Biochemist: A valine on one helix of the target sits ringed by binder side chains, in a site that also takes in nearby loops and strands. The target is a DUF3037 domain-containing protein from Verrucomicrobiota, and its partner is a helical minibinder.

Target sequence: MNPTQQACNYALLRFLPYPETGEFVNVGVLVSCQQPCSLWFVAERTMPERAKALFPKQNVQVFEASLEALRQEMERVKSGARDPKSVQHAFNESVRIRESVFRFGEVRTILTANPQTLAEELFSRYVRMEIPAMHGVQSASA

Starting binder: PSRHIREFKRVLRRLARKVARAARRGELSSELYREAYNEAQDAFNELAEEAAEEGIDDNKEMLRLFREFFMFPHDGGRDLPGFLRFLDQ

In silico complex, binder last:
């Protein structure tokens, strides 16, 4: 039997410490799915070399503390979102634009047979730009 | 708490009030927030270096304080009292 594909939403997390320049580095991803009904957040644990190269005056420990704080917040959000409406609400509130040096980009939709691993796959593909070949993942984004 | 941690708290109170005031007035911009974030980062750098010269490692505690400042909501400044109470602990 072929796996059923699920439509999931995602947005990439951007580090943009000088928003007036338009320069940013992707550092994470948030995924939401209705089946299974949950949220997944995957992000850098250390400041990546590409971020250090683009923003050399940014402090590594401060960057890492900020991302860890976001990770902990996403874990709290995930644990509180237990049905399709609360997951959709939590995703929408999490990706909503606010004034910060970490902001989510555009929301996109993708089809996958493996929703529970999608965040790790998108992190590898779109944040790290390293390993694109993941079987069972098919893009539905425009 | 060390004098460096007390000074870092003083800096964070000032910056939090600045951000909250701007947010309440509809004047918070990406540039203003960035300036506050970078000022807090600069204070961390200076105080961590000063503490290290005295043989004191305050980094963990100051990063804990910084994380709460970073997560400090900008929603019209309504969460400012909660953050200030956190710093007073």
């Amino acid at each position: 039997m072929n796996p059923t594909q699920q439509a999931c939403n995602y947005a990439l997390l951007r580090f943009l410490p000088y928003p007036e320049t338009g320069e940013f580095v992707n550092v994470g991803v948030l995924v939401s799915c209705q089946q299974p009904c949950s949220l997944w957040f995957v992000a850098e644990r250390t400041m990546p070399e590409r971020a250090k190269a683009l923003f050399p005056k940014q402090n590594v420990q401060v960057f890492e503390a900020s991302l860890e704080a976001l990770r902990q917040e996403m874990e709290r959000v995930k644990s509180g979102a237990r049905d399709p409406k609360s997951v959709q609400h939590a995703f929408n509130e999490s990706v909503r634009i606010r004034e910060s040096v970490f902001r989510f980009g555009e929301v996109r939709t993708i089809l996958t047979a493996n929703p529970q691993t999608l965040a790790e796959e998108l992190f590898s593909r779109y944040v790290r730009m390293e390993i694109p070949a993941m079987h069972g993942v098919q893009s539905a984004s425009a | 708490p060390s004098r460096h941690i007390r000074e870092f708290k003083r800096v964070l109170r000032r910056l939090a009030r600045k951000v909250a005031r701007a947010a309440r007035r509809g004047e918070l911009s990406s540039e203003l927030y960035r300036e506050a974030y970078n000022e807090a980062q600069d204070a961390f750098n200076e105080l961590a270096e000063e503490a290290a010269e005295e043989g004191i490692d305050d980094n963990k505690e100051m990063l804990r304080l910084f994380r709460e400042f970073f997560m400090f909501p900008h929603d019209g400044g309504r969460d400012l009292p909660g953050f200030l109470r956190f710093l007073d602990q």

Structural biologist: That valine is target V62. All structures and binding effects here are computed, not measured in a laboratory. Each step alters the best binder so far, the template, and is compared with it.

Biochemist: Binder E31 lies near the like charge of target E20, and binder R67 rests against target A65 and A69. How do E31D and R67I together affect binding strength?

Structural biologist: Predicted binding strength decreases, so the template stays. D31 meets target P19, I67 trades target A69 for S66, and binder S30 loses its hydrogen bonds to target E99. Either substitution could be responsible.

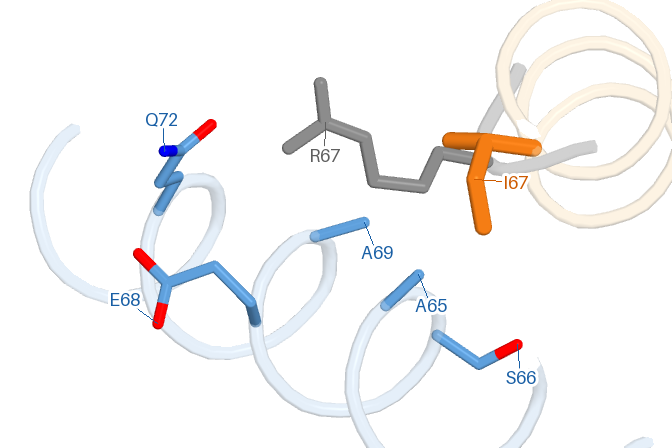
R67I beside target A65, S66 and A69, with the old side chain gray, the new one orange and target residues blue. In every panel, a dashed line is a polar contact in that particular model; a bond that most other predictions lack is treated as absent in the text.

Biochemist: Binder Y33 lies against target E99, S100 and V101, while binder H74 only grazes E99. Imagine a version with Y33S and H74W. How would its affinity compare?

Structural biologist: It has higher predicted affinity and becomes the template. W74 reaches target L70, R98, S100 and F102, with a backbone hydrogen bond to R98, while S33 bonds to the backbone of target E99. The large indole probably fills a partly nonpolar hollow, though this step cannot divide the credit.

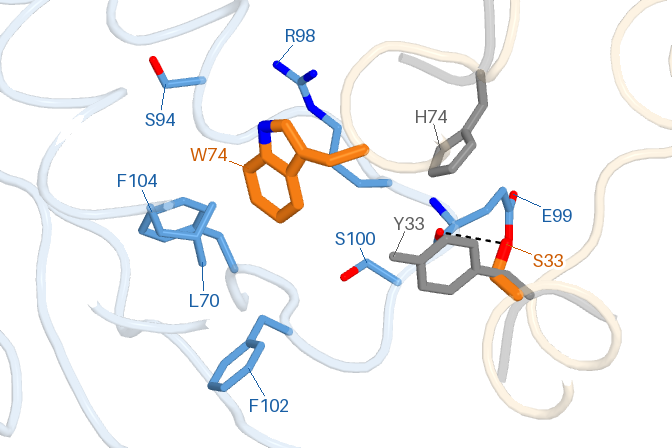
H74W and Y33S near target L70, R98, E99 and F102, with the old binder laid onto the new pose.

Biochemist: Binder L63, on helix 3, nestles against target Q61, V62 and A65. Is the L63F version a better binder?

Structural biologist: No, it is predicted to be far poorer. The phenylalanine finds no steady contact, and the binder shifts its pose. A rigid ring may not fit where the branched leucine does.

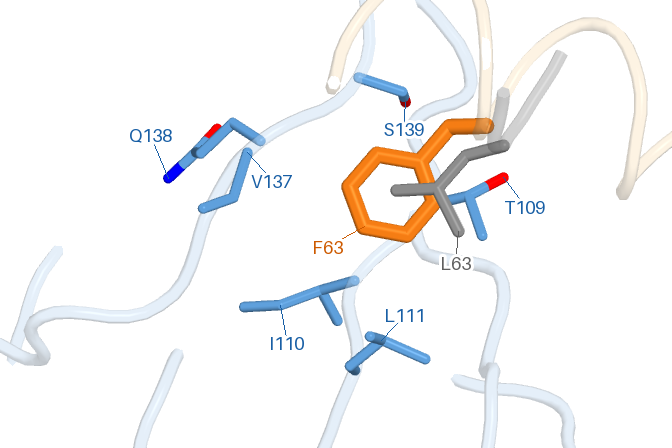
L63F with target T109, I110 and L111, the old binder laid onto the new pose.

Biochemist: Binder N45 hydrogen-bonds to target N59, and binder F70 touches target S66, L70 and F102. What happens to affinity with N45R and F70I?

Structural biologist: Modelled affinity falls. R45 gives up that bond and merely brushes target K57, while I70 keeps only target S66. Both the lost bond and the reduced packing could contribute.

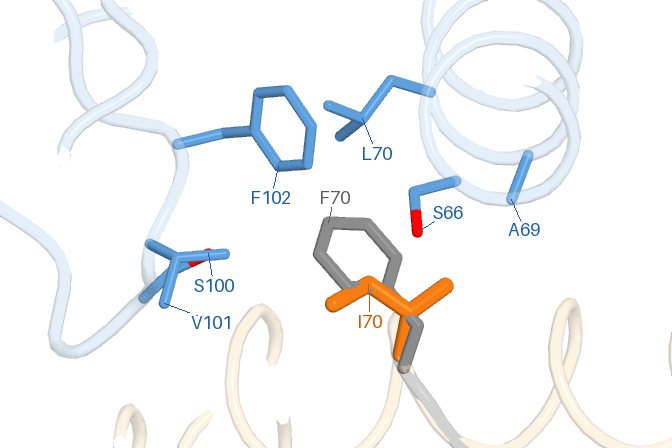
F70I beside target S66, L70 and F102.

Biochemist: The binder has its own N59, which hydrogen-bonds to target Q61. What is the impact of N59D on binding strength?

Structural biologist: Predicted strength is essentially unaffected, and the template keeps asparagine. D59 hardly reaches target Q61, suggesting that this hydrogen bond is worth little.

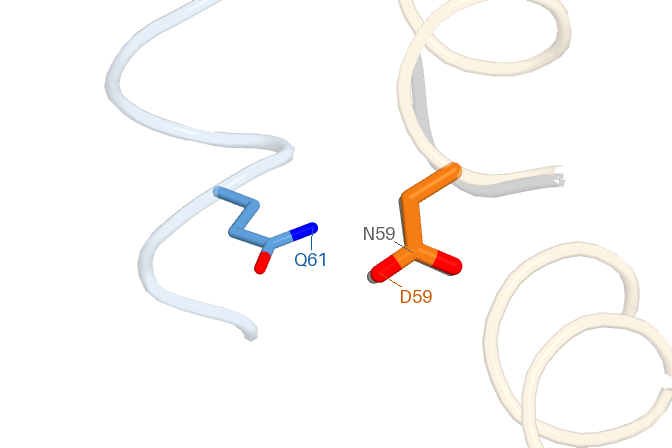
Binder N59D beside target Q61.

Biochemist: Next to binder F70, with its ring against target S66, L70 and F102, binder M71 touches target A69 and E73. How would a version with F70D and M71G compare?

Structural biologist: Its expected affinity is far lower, and it has no reliable pose from which to read contacts. Aspartate would put charge against a largely nonpolar patch, and glycine both removes packing and tends to loosen helices. Either could be damaging.

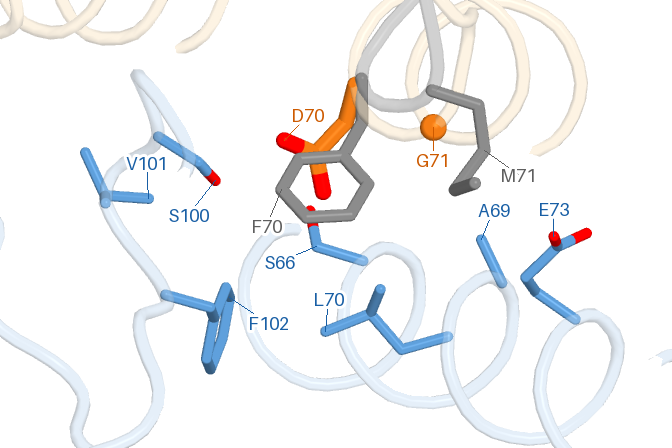
F70D and M71G laid onto the earlier design's pose, near target S66, A69, E73 and F102.

Biochemist: Binder D75 sits close to another acid, target E73. Does D75R make a better binder?

Structural biologist: Yes, it is predicted to be better, and it becomes the template, keeping S33 and W74. R75 forms a salt bridge with target E73. Turning repulsion into attraction apparently outweighs having the positive target R76 nearby.

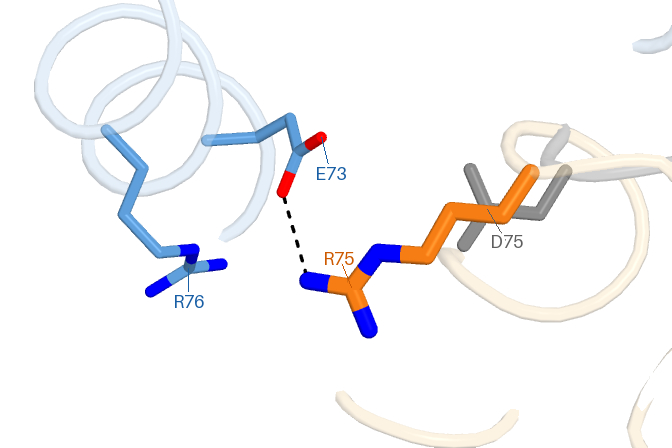
D75R beside target E73 and R76.

Biochemist: In this template, binder E31 has no steady contact, and binder F70 touches target S66 and F102. What happens when E31L and F70H are introduced?

Structural biologist: Computed affinity falls. L31 just grazes target E20. H70 keeps both of the ring's partners and adds a hydrogen bond to the backbone of target S66, so the contacts don't readily explain the loss. Burying a more polar ring may be costly, but E31L could also matter.

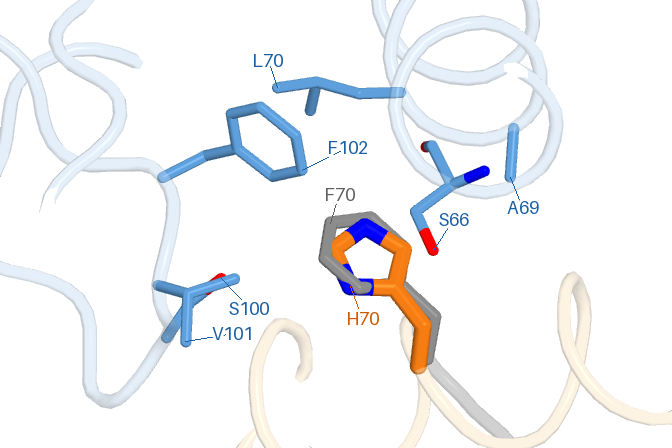
F70H beside target S66, L70 and F102.

Biochemist: Binder R34, on helix 2, lies across target P17, P19 and V101, near the like charge of target R103. How does R34H affect binding strength?

Structural biologist: It is about unchanged in the prediction, so R34 stays. H34 keeps the same packing and hydrogen-bonds to the backbones of target L16 and S100. Those bonds may only repay the cost of displacing water.

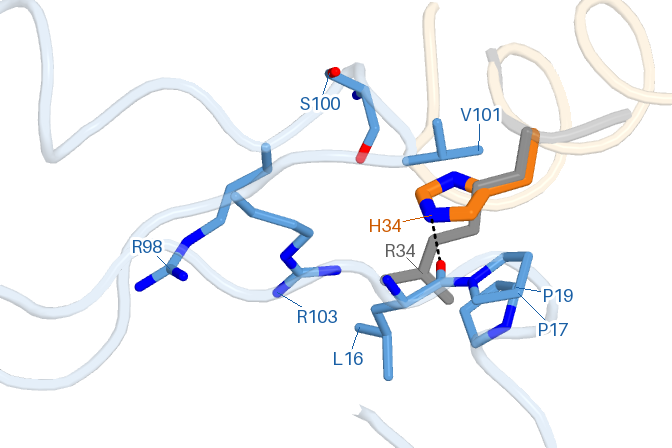
R34H among target L16, P17, P19, S100 and V101.

Biochemist: Binder W74 now sits among target L70, M74, I97 and S100. Suppose the only difference is W74A. Where does affinity end up?

Structural biologist: Lower than the template's, by prediction. Alanine loses those contacts and scarcely reaches target E99. This single substitution supports the idea that the tryptophan's bulk contributes in its own right.

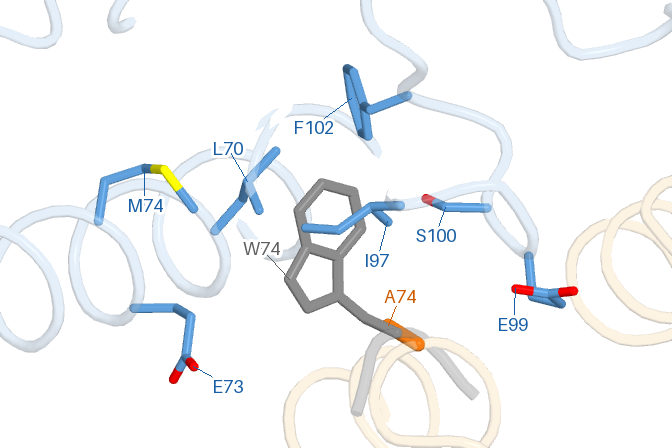
W74A beside target L70, M74, I97 and S100.

Biochemist: Binder S30 leans on target R98. Is the S30D version better than the template?

Structural biologist: No, they are predicted to be on par, and serine stays. D30 keeps that contact and adds a salt bridge with target R103. Perhaps water competes well for these charges; a new salt bridge need not bring a net gain.

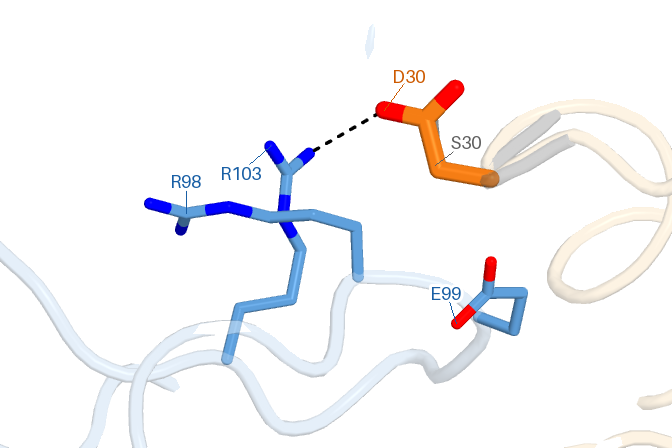
S30D beside target R98, E99 and R103.

Biochemist: Binder Y37 spans target V62 and V101, while binder P73 only skims target E99. What do Y37K and P73N do to affinity?

Structural biologist: Predicted affinity falls sharply. K37 keeps target V101 and hydrogen-bonds to target Q58, but loses V62, and N73 has no steady partner. I suspect the missing ring between the valines, although the proline changes too.

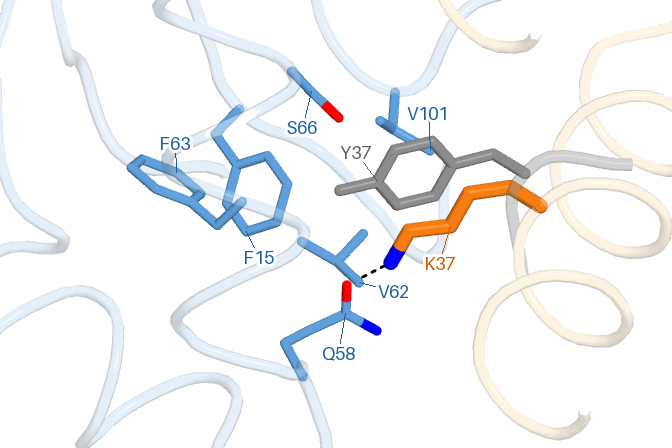
Y37K among target Q58, V62 and V101.

Biochemist: At that same tyrosine between the target valines, what is the impact of Y37I alone?

Structural biologist: Computed binding strength decreases greatly. I37 touches target S100 and V101 but no longer V62. Being nonpolar seems insufficient here: the side chain probably needs the ring's reach to join the target's helix and loop.

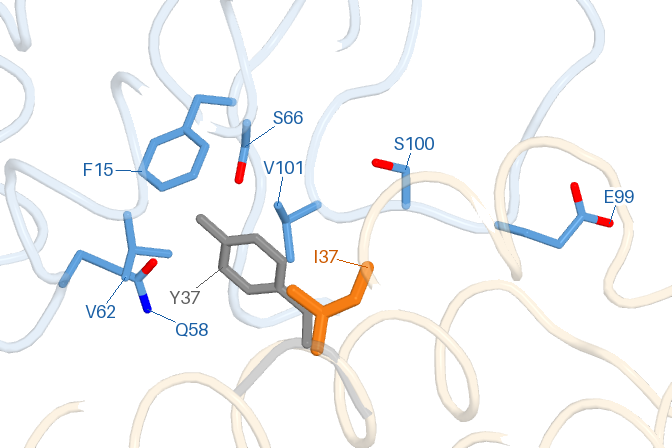
Y37I among target V62, S100 and V101.

Biochemist: Binder F66 presses on target V62, and binder F70 on target S66 and F102. Picture F66E with F70R. How does that compare?

Structural biologist: Predicted affinity is far lower, with no dependable placement of the binder. Both rings give way to charged groups, which are probably costly to bury on this surface. Their separate effects can't be read here.

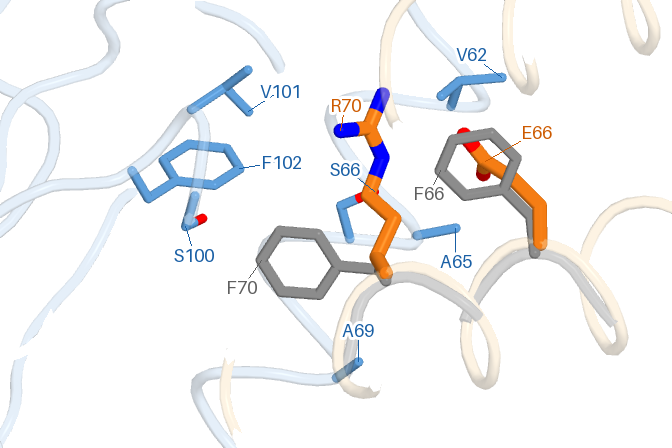
F66E and F70R laid onto the earlier design's pose, near target V62, S66 and F102.

Biochemist: Back to binder N59 and its hydrogen bond to target Q61. Is N59S an improvement?

Structural biologist: No, the two are on par in predicted binding, so the template stands. Serine makes only glancing contact with target Q61. As with aspartate, the bond appears dispensable.

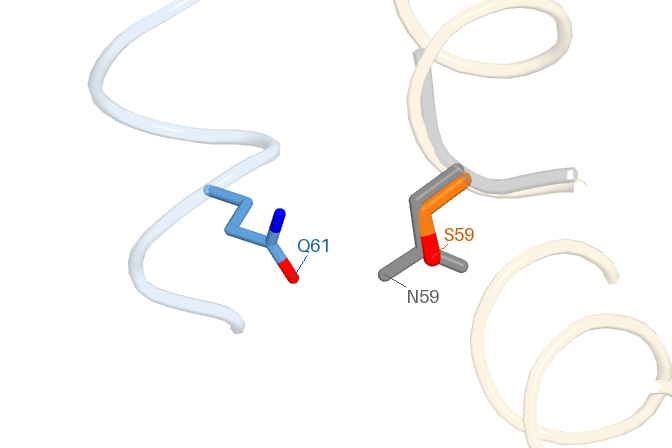
Binder N59S beside target Q61.

Biochemist: Binder R67 lies along target A65 and A69. What happens to affinity with R67N?

Structural biologist: It is expected to fall. N67 still touches both alanines, so the contacts offer no clear explanation. Arginine's long chain may cover them better, or it may support the binder's helix better than asparagine does.

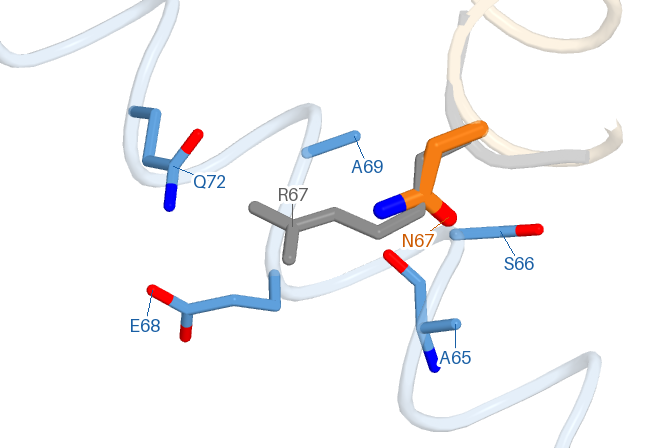
R67N beside target A65 and A69.

Biochemist: Binder R75 pairs with target E73, close to target R76. How does R75N change binding strength?

Structural biologist: Modelled strength decreases. N75 loses the salt bridge and is almost out of reach of target E73. Since a neutral residue falls short, arginine probably provides real attraction beyond relieving aspartate's repulsion.

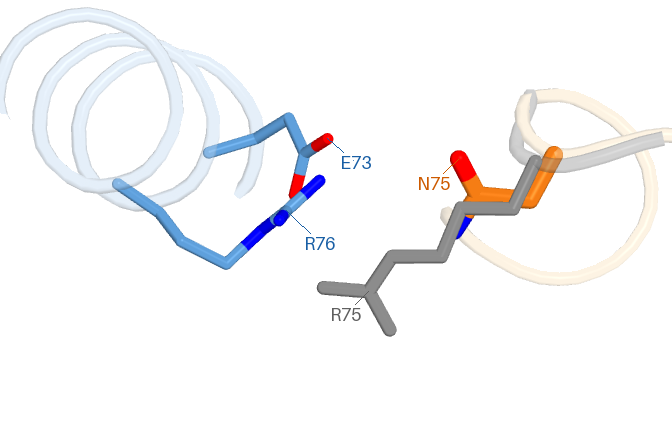
R75N beside target E73 and R76.

Biochemist: Take binder F66, against target V62, and imagine F66Q as the sole substitution. How would affinity compare?

Structural biologist: It is predicted to be far lower, and no trustworthy pose emerges. Even an uncharged polar replacement fares badly with binder F70 intact, which suggests that nonpolar cover for target V62 is central to the interface.

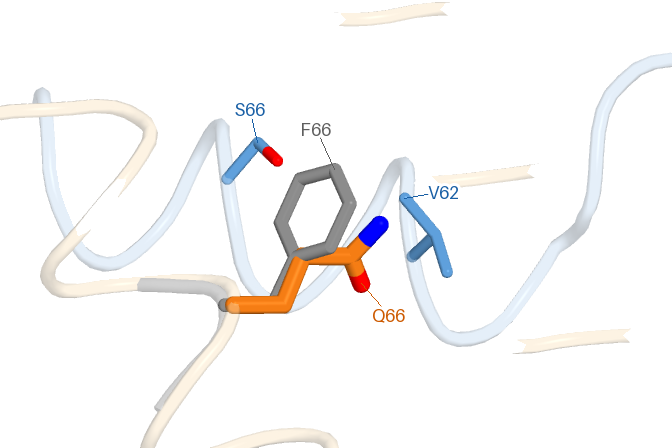
F66Q laid onto the earlier design's pose, near target V62 and S66.

Biochemist: Binder L63 still touches target Q61, V62 and A65. Does L63W give a better binder?

Structural biologist: No, a poorer one in the prediction. W63 contacts target Q61, E64, A65 and E68 and bonds to the Q61 backbone, but leaves V62. Both aromatic replacements lose that valine, so leucine's fit seems to count for more than size.

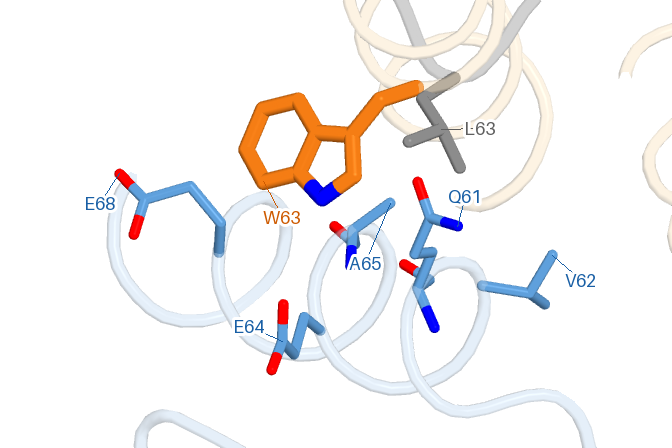
L63W among target Q61, V62, E64, A65 and E68.

Biochemist: Which design comes out best overall?

Structural biologist: The template carrying Y33S, H74W and D75R, which is predicted to bind far better than the starting design.

Its sequence: PSRHIREFKRVLRRLARKVARAARRGELSSELSREAYNEAQDAFNELAEEAAEEGIDDNKEMLRLFREFFMFPWRGGRDLPGFLRFLDQ

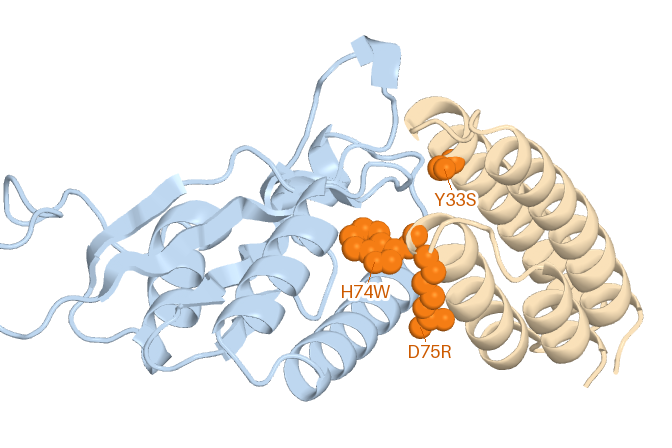
The whole final complex, with the target pale blue, the binder pale orange and the side chains from Y33S, H74W and D75R as orange spheres.

Biochemist: So what does this target want from a binder?

Structural biologist: The predictions favor close nonpolar packing around target V62: tyrosine at binder position 37 reaching across to target V101, leucine at binder 63 and phenylalanine at 66. Further along helix 3, they favor tryptophan at 74 against target L70, M74 and I97, and arginine at binder 75 opposite target E73. Binder R67 is worth keeping, and so is F70, although that ring only ever changes alongside another residue. Binder S33 is carried along without a separate test.

The binder has some freedom at positions 30, 34 and 59, where gaining or losing polar contacts makes little predicted difference. What to avoid on the binder is polarity or charge in place of the interface rings, a shorter side chain at 37, aromatic bulk at 63, a small residue at 74, and an acid or a short neutral side chain at 75.